The target is a cupin type-2 domain-containing protein from Alphaproteobacteria.

Target sequence: MKTFTYAAVSPPDHGTPAAAFGKHVIRMLAANTGGALGMLEAIVPPGEGPPLHVHEREDEFFRVLSGCFGFWCAGDYVELAEGGCIALPRGVPHRFRNIGETEGRLMAVVTPGGFEAFFPIIELCKPETPEQIASVAMAFGLTFLPNEDRKVA

Starting minibinder sequence: DVLFDFFSKLSLSKLKKAREIVLLAPYNDIVKRFARFLKVMIRVRKREENGEDAEELIEEALRIMRR

A model of the two together, with the target as the first chain:
Amino acid sequence: MKTFTYAAVSPPDHGTPAAAFGKHVIRMLAANTGGALGMLEAIVPPGEGPPLHVHEREDEFFRVLSGCFGFWCAGDYVELAEGGCIALPRGVPHRFRNIGETEGRLMAVVTPGGFEAFFPIIELCKPETPEQIASVAMAFGLTFLPNEDRKVA
Amino acid sequence: DVLFDFFSKLSLSKLKKAREIVLLAPYNDIVKRFARFLKVMIRVRKREENGEDAEELIEEALRIMRR
Repeated sequence: MKTFTYAAVSPPDHGTPAAAFGKHVIRMLAANTGGALGMLEAIVPPGEGPPLHVHEREDEFFRVLSGCFGFWCAGDYVELAEGGCIALPRGVPHRFRNIGETEGRLMAVVTPGGFEAFFPIIELCKPETPEQIASVAMAFGLTFLPNEDRKVA
Repeated sequence: DVLFDFFSKLSLSKLKKAREIVLLAPYNDIVKRFARFLKVMIRVRKREENGEDAEELIEEALRIMRR
């Protein structure tokens, strides 16, 4: 069955900023694609990235738009430079980190759409404690985990 | 309940805005459930602003997020 029948378009300057856990730009919401996908960009300072986490309902695709990123998934690790792509399955712990010395940028696609609304919700509601943040994340099917013990030296 | 406690302290305006945002992404069952939770929280806030009892709505909100 079709989820949408006409092109969903996000021109180069289009997007809704969301300042939550760094900078994000929401390019497409599930409403734009009948639930088929959500699309966002993450703008990531050097050395930064989310804690290890799991999405219950979404697979996540990344393309490195600029910079160099490390990706962890289920105990595996890969580094990708500009143009690199990775697909991360739902239900499996993952994280990424900007391993370069300049600001990096990722395009992220989630399928199905839904999780992309997490960032504007955090920006609007501004939960302050780790417990509050974790509870909002769980309302989006997102669970934070302890980071793997891996040295960066 | 940490989620309920946090959202119960938000203004009616913020609750409405939060639901509008979530309704742009309501195509999976988890996000749909959160949208329903926010709808009930809006009703709770409205009753409280009118000096009305909200106990049954509070119980409903807690049930929604328990699955």

All structures here, and all judgments of whether a mutation strengthened, weakened or preserved binding, were computed rather than measured.

## Step 1: Position 31

The mutation V31I was predicted to improve binding. Val31, in the binder's third helix, had rested against the target's Gly114. Isoleucine kept that contact and also reached the target's Phe140. Its extra methylene group probably filled a little more nonpolar space while preserving valine's branched shape. This design became the baseline.

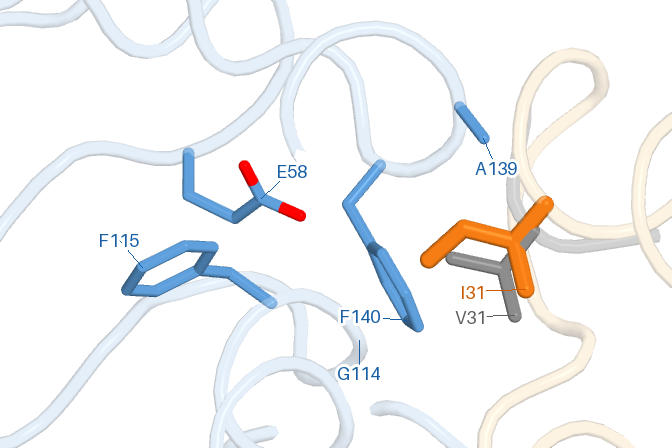
V31I, with the old side chain gray, the new one orange, and target residues, including Gly114 and Phe140, blue. Dashes in these pictures mark polar contacts in a single prediction; the text counts only contacts that most of the models share.

## Step 2: Positions 6, 24, 29 and 34

With F6Y, L24F, D29E and F34W, computed binding went down sharply. The binder shifted on the target. Its Tyr6 made hydrogen bonds to the target's Gln132 and Glu128 backbone, and its Trp34 still lay against the target's Ala139 and Phe140. However, position 24 lost its backbone hydrogen bond to the target's Ala31, and position 29 its salt bridge to the target's Arg57. The new bonds evidently did not compensate, although no single mutation could be blamed. The baseline stayed.

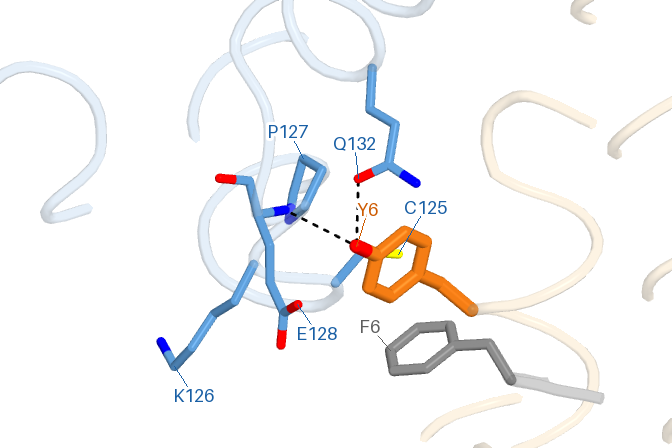
F6Y near target Cys125, Pro127, Glu128 and Gln132, with the old binder laid onto the new pose.

## Step 3: Positions 2, 17, 27 and 65

Together, V2T, K17F, Y27W and M65I were predicted to be very harmful. The binder could no longer be placed reliably, so its new contacts were unknown. All four original residues had touched the target, including Tyr27, a loop residue lying over the target's Ala30, Gly34 and Gly35. Tryptophan may have fitted poorly there, but the cause remained open, and the set was discarded.

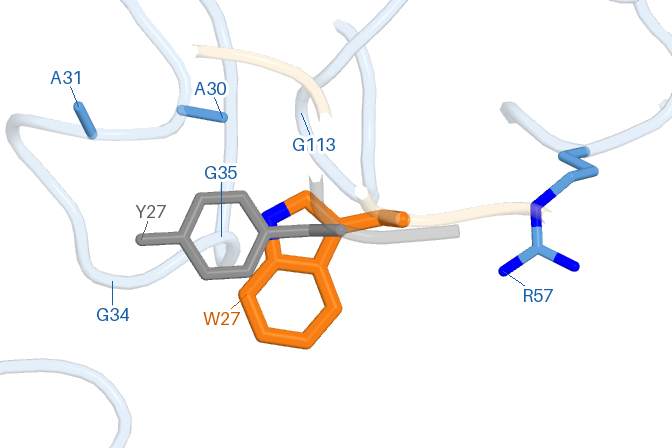
Y27W near target Ala30, Ala31, Gly34 and Gly35.

## Step 4: Positions 17, 28, 30 and 42

After K17R, N28T, I30T and I42V, predicted binding was improved. The binder's Arg17 and Thr28 kept their predecessors' contacts with the target's Leu124 and Arg57, respectively, and position 42 remained without a stable partner. Ile30 had touched the target's Glu56, Arg57, Phe140 and Gly141, whereas Thr30 retained only Phe140. The binder's Tyr27 also gained contact with the target's Ala31.

A small polar residue may have suited the charged neighbors of position 30 better than isoleucine did, but that mutation was not tested alone. All four entered the baseline.

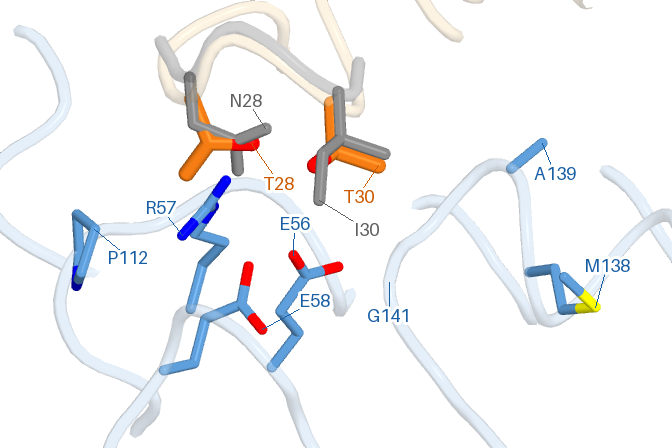
I30T and N28T near target Glu56, Arg57, Glu58 and Pro112.

## Step 5: Position 25

A25D was predicted to impair binding severely. Ala25, in the binder's second helix, had sat against the target's Gly114, while aspartate only grazed the target's Ala30 and Ala31. The binder's Leu24 lost its backbone hydrogen bond, and its Tyr27 slid from the target's Ala31 and Gly34 toward Gly114. A larger, charged group probably could not occupy the snug site that had held a methyl group. Alanine was retained.

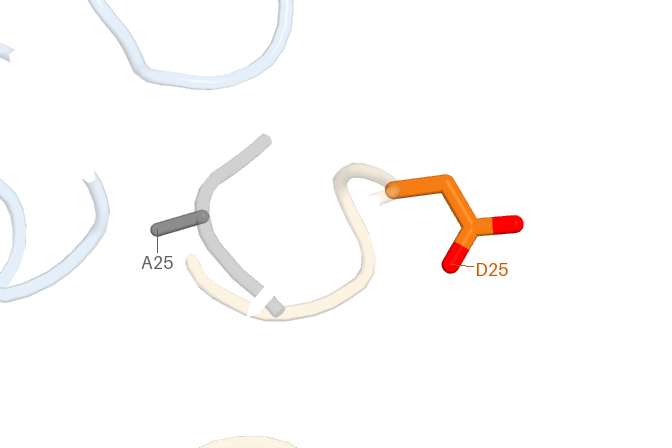
A25D, with the old binder laid onto the new pose and no target residue near enough to draw.

## Step 6: Positions 2, 23 and 27

Computed binding went down with V2I, L23E and Y27A. The binder's Ile2 matched valine's contacts, and position 23 had no lasting contact before or after. The visible loss was at position 27, where alanine touched the target's Gly35 and Gly113 but gave up Ala30, Ala31 and Gly34. Such small residues leave backbone exposed for a flat ring to cover, so removing tyrosine was the likeliest cause. The baseline was kept.

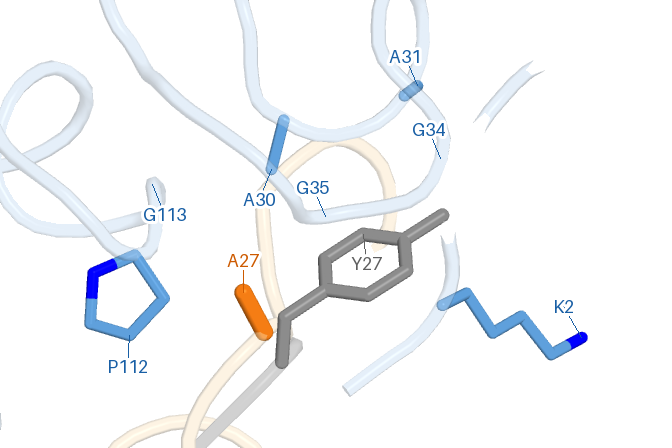
Y27A near target Ala30, Ala31, Gly34, Gly35 and Gly113.

## Step 7: Positions 7, 14, 24 and 27

The combination F7M, K14I, L24F and Y27M left predicted binding greatly reduced. The binder's Ile14 met the target's Leu124 more fully than lysine had, but Met7 only brushed the target's Cys125 and Val136, against which phenylalanine had packed. The binder's Phe24 again lacked the backbone hydrogen bond, and its Met27 missed the target's Ala31 and Gly34. Flexible methionines may have been poor substitutes for rigid rings. None of these mutations was kept.

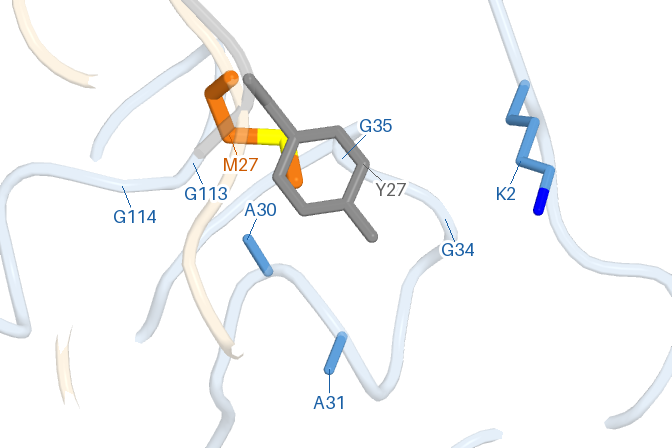
Y27M near target Ala30, Gly34, Gly35 and Gly113.

## Step 8: Position 10

L10V was predicted to be harmless. Like leucine, valine in this binder loop touched the target's Cys125, suggesting that a shorter nonpolar side chain sufficed. The binder also gained a hydrogen bond between its Leu3 backbone and the target's Ser135, and closer contact between its Lys14 and the target's Leu124. These brought no clear advantage, so Leu10 remained.

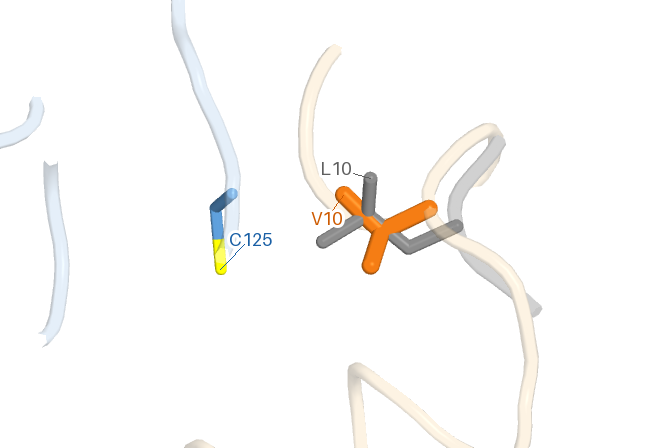
L10V beside target Cys125.

## Step 9: Positions 6, 21 and 24

F6A, I21Y and L24W were predicted to impair binding greatly. Phe6, in the binder's first helix, had spanned the target's Cys125, Lys126, Pro127, Gln132 and Val136, whereas alanine reached only Gln132. The binder's Tyr21 added the target's Leu29 and Leu124 to its contacts with Pro120 and Ile121. Its Trp24, however, lacked the backbone hydrogen bond, and its Ala25 left the target's Gly114. Both the missing ring and the added bulk could have contributed. The baseline stood.

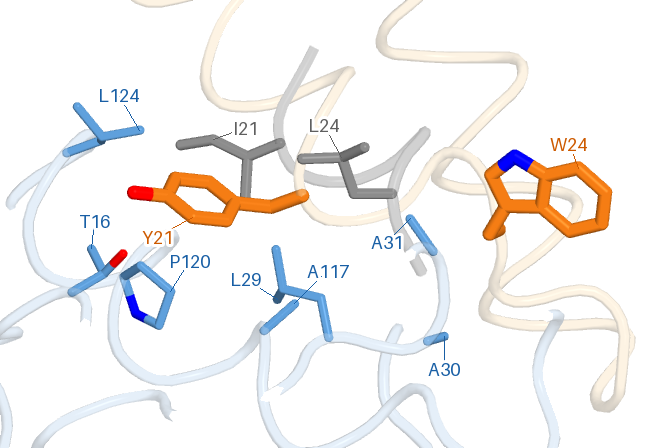
I21Y and L24W near target Leu29, Ala31, Pro120 and Leu124.

## Step 10: Positions 18, 27 and 34

With A18R, Y27G and F34Y, predicted binding was strongly reduced. No dependable arrangement of the complex emerged. The binder's Ala18 had lightly touched the target's Ile121, Leu124 and Cys125, a largely nonpolar setting that might not accommodate arginine. Glycine removed the ring at position 27, and tyrosine added a hydroxyl at the nonpolar contact of position 34. Any of these could have mattered, and all were dropped.

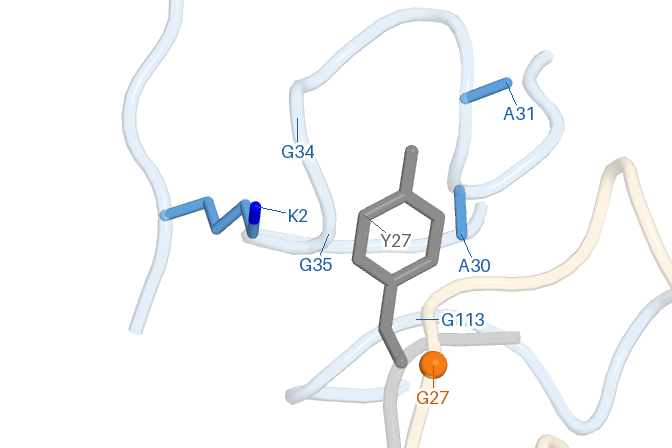
Y27G near target Ala30, Ala31, Gly34 and Gly35, with the variant laid onto the earlier design's pose.

## Step 11: Positions 3, 25, 27 and 30

For L3S, A25Y, Y27M and T30K, computed binding went down steeply. The binder's position was again uncertain, leaving only chemical inference. Serine offered less nonpolar surface than Leu3 had presented to the target's Ser135 and Val136. Tyrosine was probably too large for position 25, methionine removed the ring at 27, and lysine at 30 risked repulsion from the target's Arg57. The baseline was unaltered.

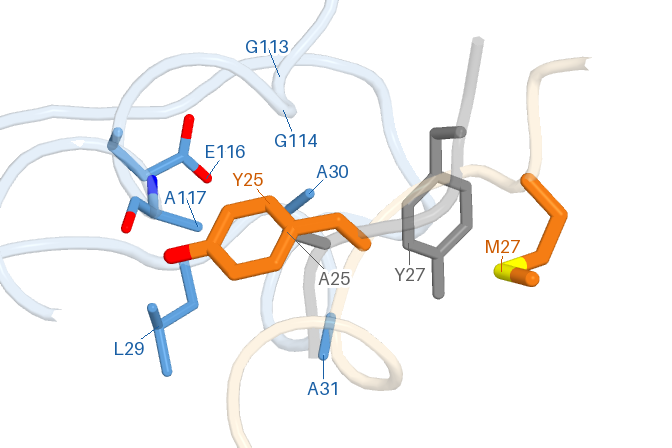
A25Y and Y27M near target Ala30, Ala31, Gly113 and Gly114.

## Step 12: Positions 24, 25, 27 and 28

L24M, A25N, Y27M and T28K were predicted to be highly harmful. The model could not settle on a trustworthy placement. This set again enlarged the binder's Ala25 and replaced its Tyr27, and it put a positive charge where Thr28 had touched the target's Arg57. The result fitted the earlier trouble in this segment without isolating a cause, and the variant was set aside.

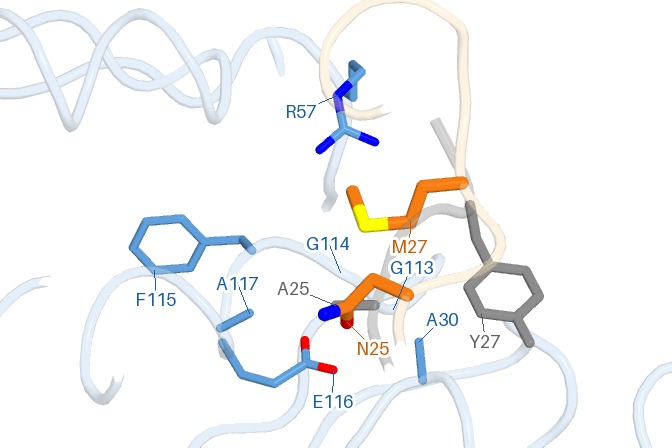
Y27M and A25N near target Ala30, Arg57, Gly113 and Gly114.

## Step 13: Positions 2, 14 and 29

Predicted binding was reduced by V2A, K14R and D29N. The binder's Ala2 kept the target's Glu131 but lost Gln132 and Ser135, and neutral Asn29 gave up the salt bridge to the target's Arg57. Either loss may have outweighed the gains: the binder's Arg14 rested on the target's Leu124, and its Thr30 formed a hydrogen bond to Arg57. These mutations were not carried forward.

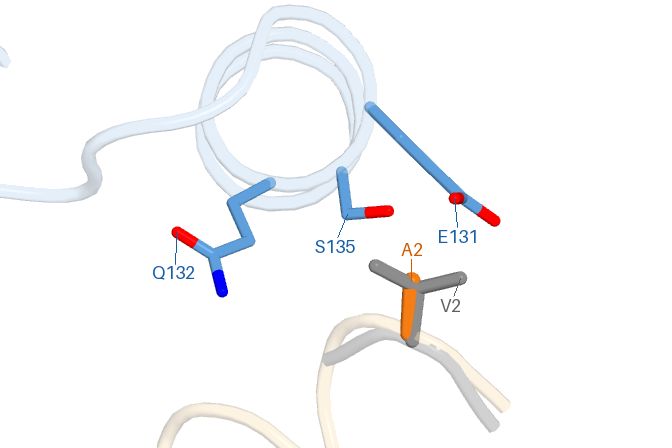
V2A beside target Glu131, Gln132 and Ser135.

## Step 14: Position 24

With L24A, predicted binding was essentially unchanged. Alanine gave up leucine's packing against the target's Leu29 and Ala31 but preserved the backbone hydrogen bond to Ala31. This suggested that the main chain mattered more than the side chain here, and that the earlier aromatic substitutions may have pushed it out of place. The baseline kept leucine.

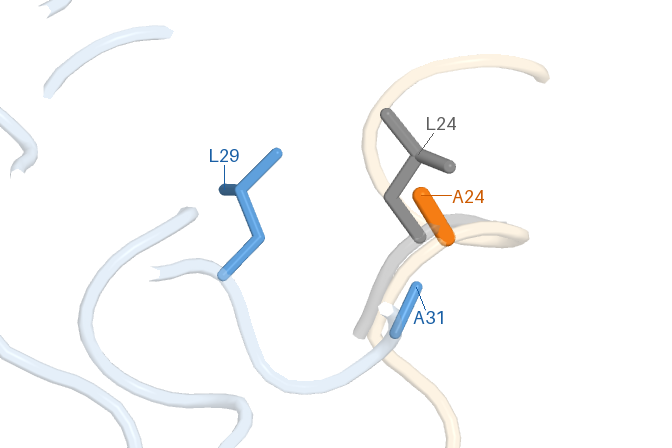
L24A beside target Leu29 and Ala31.

## Step 15: Position 34

The mutation F34L was predicted to impair binding severely. Phe34, in the binder's third helix, had packed against the target's Ala139 and Phe140, but leucine held no stable contact. The binder's Leu3 and Thr30 now touched Ala139, while its Leu10 lost the target's Cys125 and its Tyr27 the target's Ala31. Being hydrophobic was apparently not enough without the ring's reach and shape. Phenylalanine stayed.

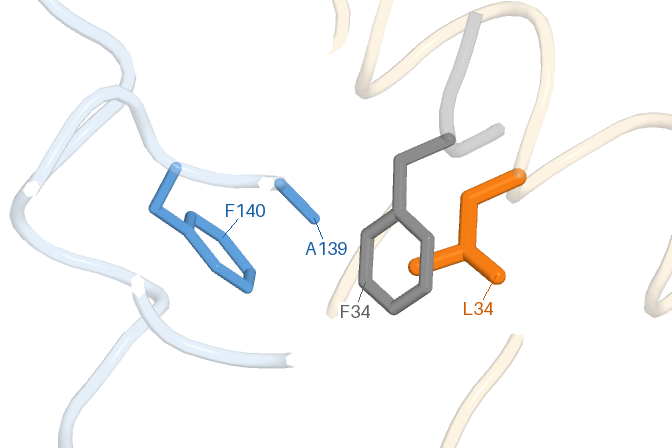
F34L beside target Ala139 and Phe140.

## Step 16: Positions 26, 29 and 46

P26A, D29P and K46R were together predicted to improve binding. Binder positions 26 and 46 had no persistent target contact before or after. Pro29 lay against the target's Arg57 in place of the salt bridge, and the binder's Thr30 hydrogen-bonded to that arginine. The binder's Thr28 moved from Arg57 to the target's Pro112, and its Met65 touched the target's Ala139.

Proline often suits the start of a helix and may have steadied the third helix here, although the three mutations were not separated. The salt bridge was evidently dispensable in this setting. All three were adopted.

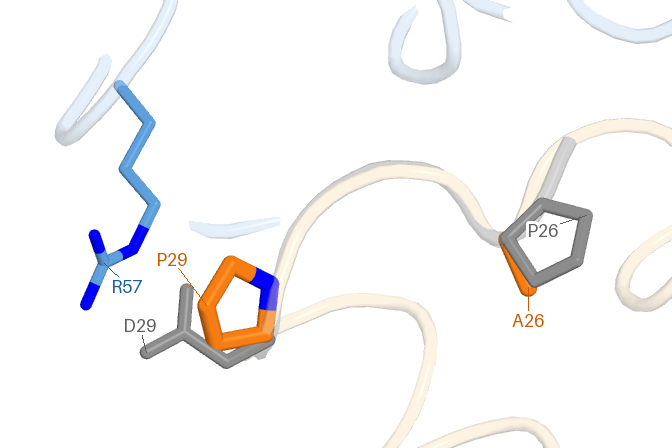
D29P and P26A with target Arg57.

## What the predictions favored

The best design carried K17R, P26A, N28T, D29P, I30T, V31I, I42V and K46R. Its modelled interface was confident, and its predicted binding was far better than that of the starting design.

Final sequence: DVLFDFFSKLSLSKLKRAREIVLLAAYTPTIKRFARFLKVMVRVRRREENGEDAEELIEEALRIMRR

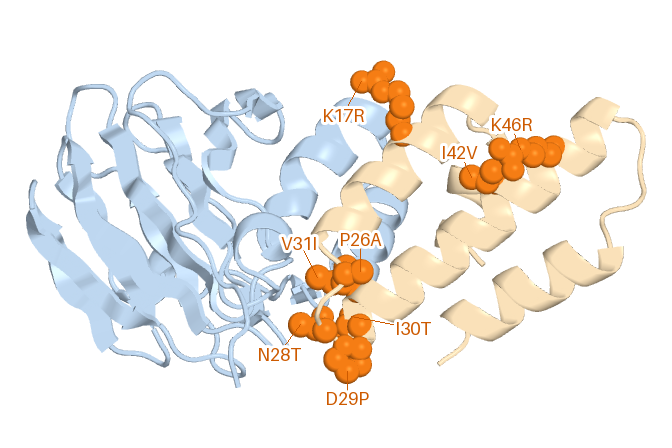
The final complex, with the target pale blue, the binder pale orange, and side chains that differ from the start as orange spheres.

The predictions favored nonpolar packing around the target's Ala139, Phe140 and Gly114. Single mutations gave the firmest guidance: phenylalanine over leucine at binder position 34, isoleucine over valine at 31, and small alanine over aspartate at 25. Position 24 accepted leucine or alanine, both keeping the backbone hydrogen bond to the target's Ala31, and position 10 accepted leucine or valine.

Combined mutations pointed, less firmly, to Tyr27 over the target's alanine- and glycine-rich patch, and to Val2, Leu3, Phe6 and Phe7 along the target's surface from Cys125 to Val136. Near the target's charged Glu56 and Arg57, the favored design used compact, uncharged Thr28, Pro29 and Thr30, the last hydrogen-bonding to both.

The changes to avoid, by these predictions, were bulk or charge at binder position 25, aromatic side chains at 24, and loss of the rings at 6, 7, 27 and 34.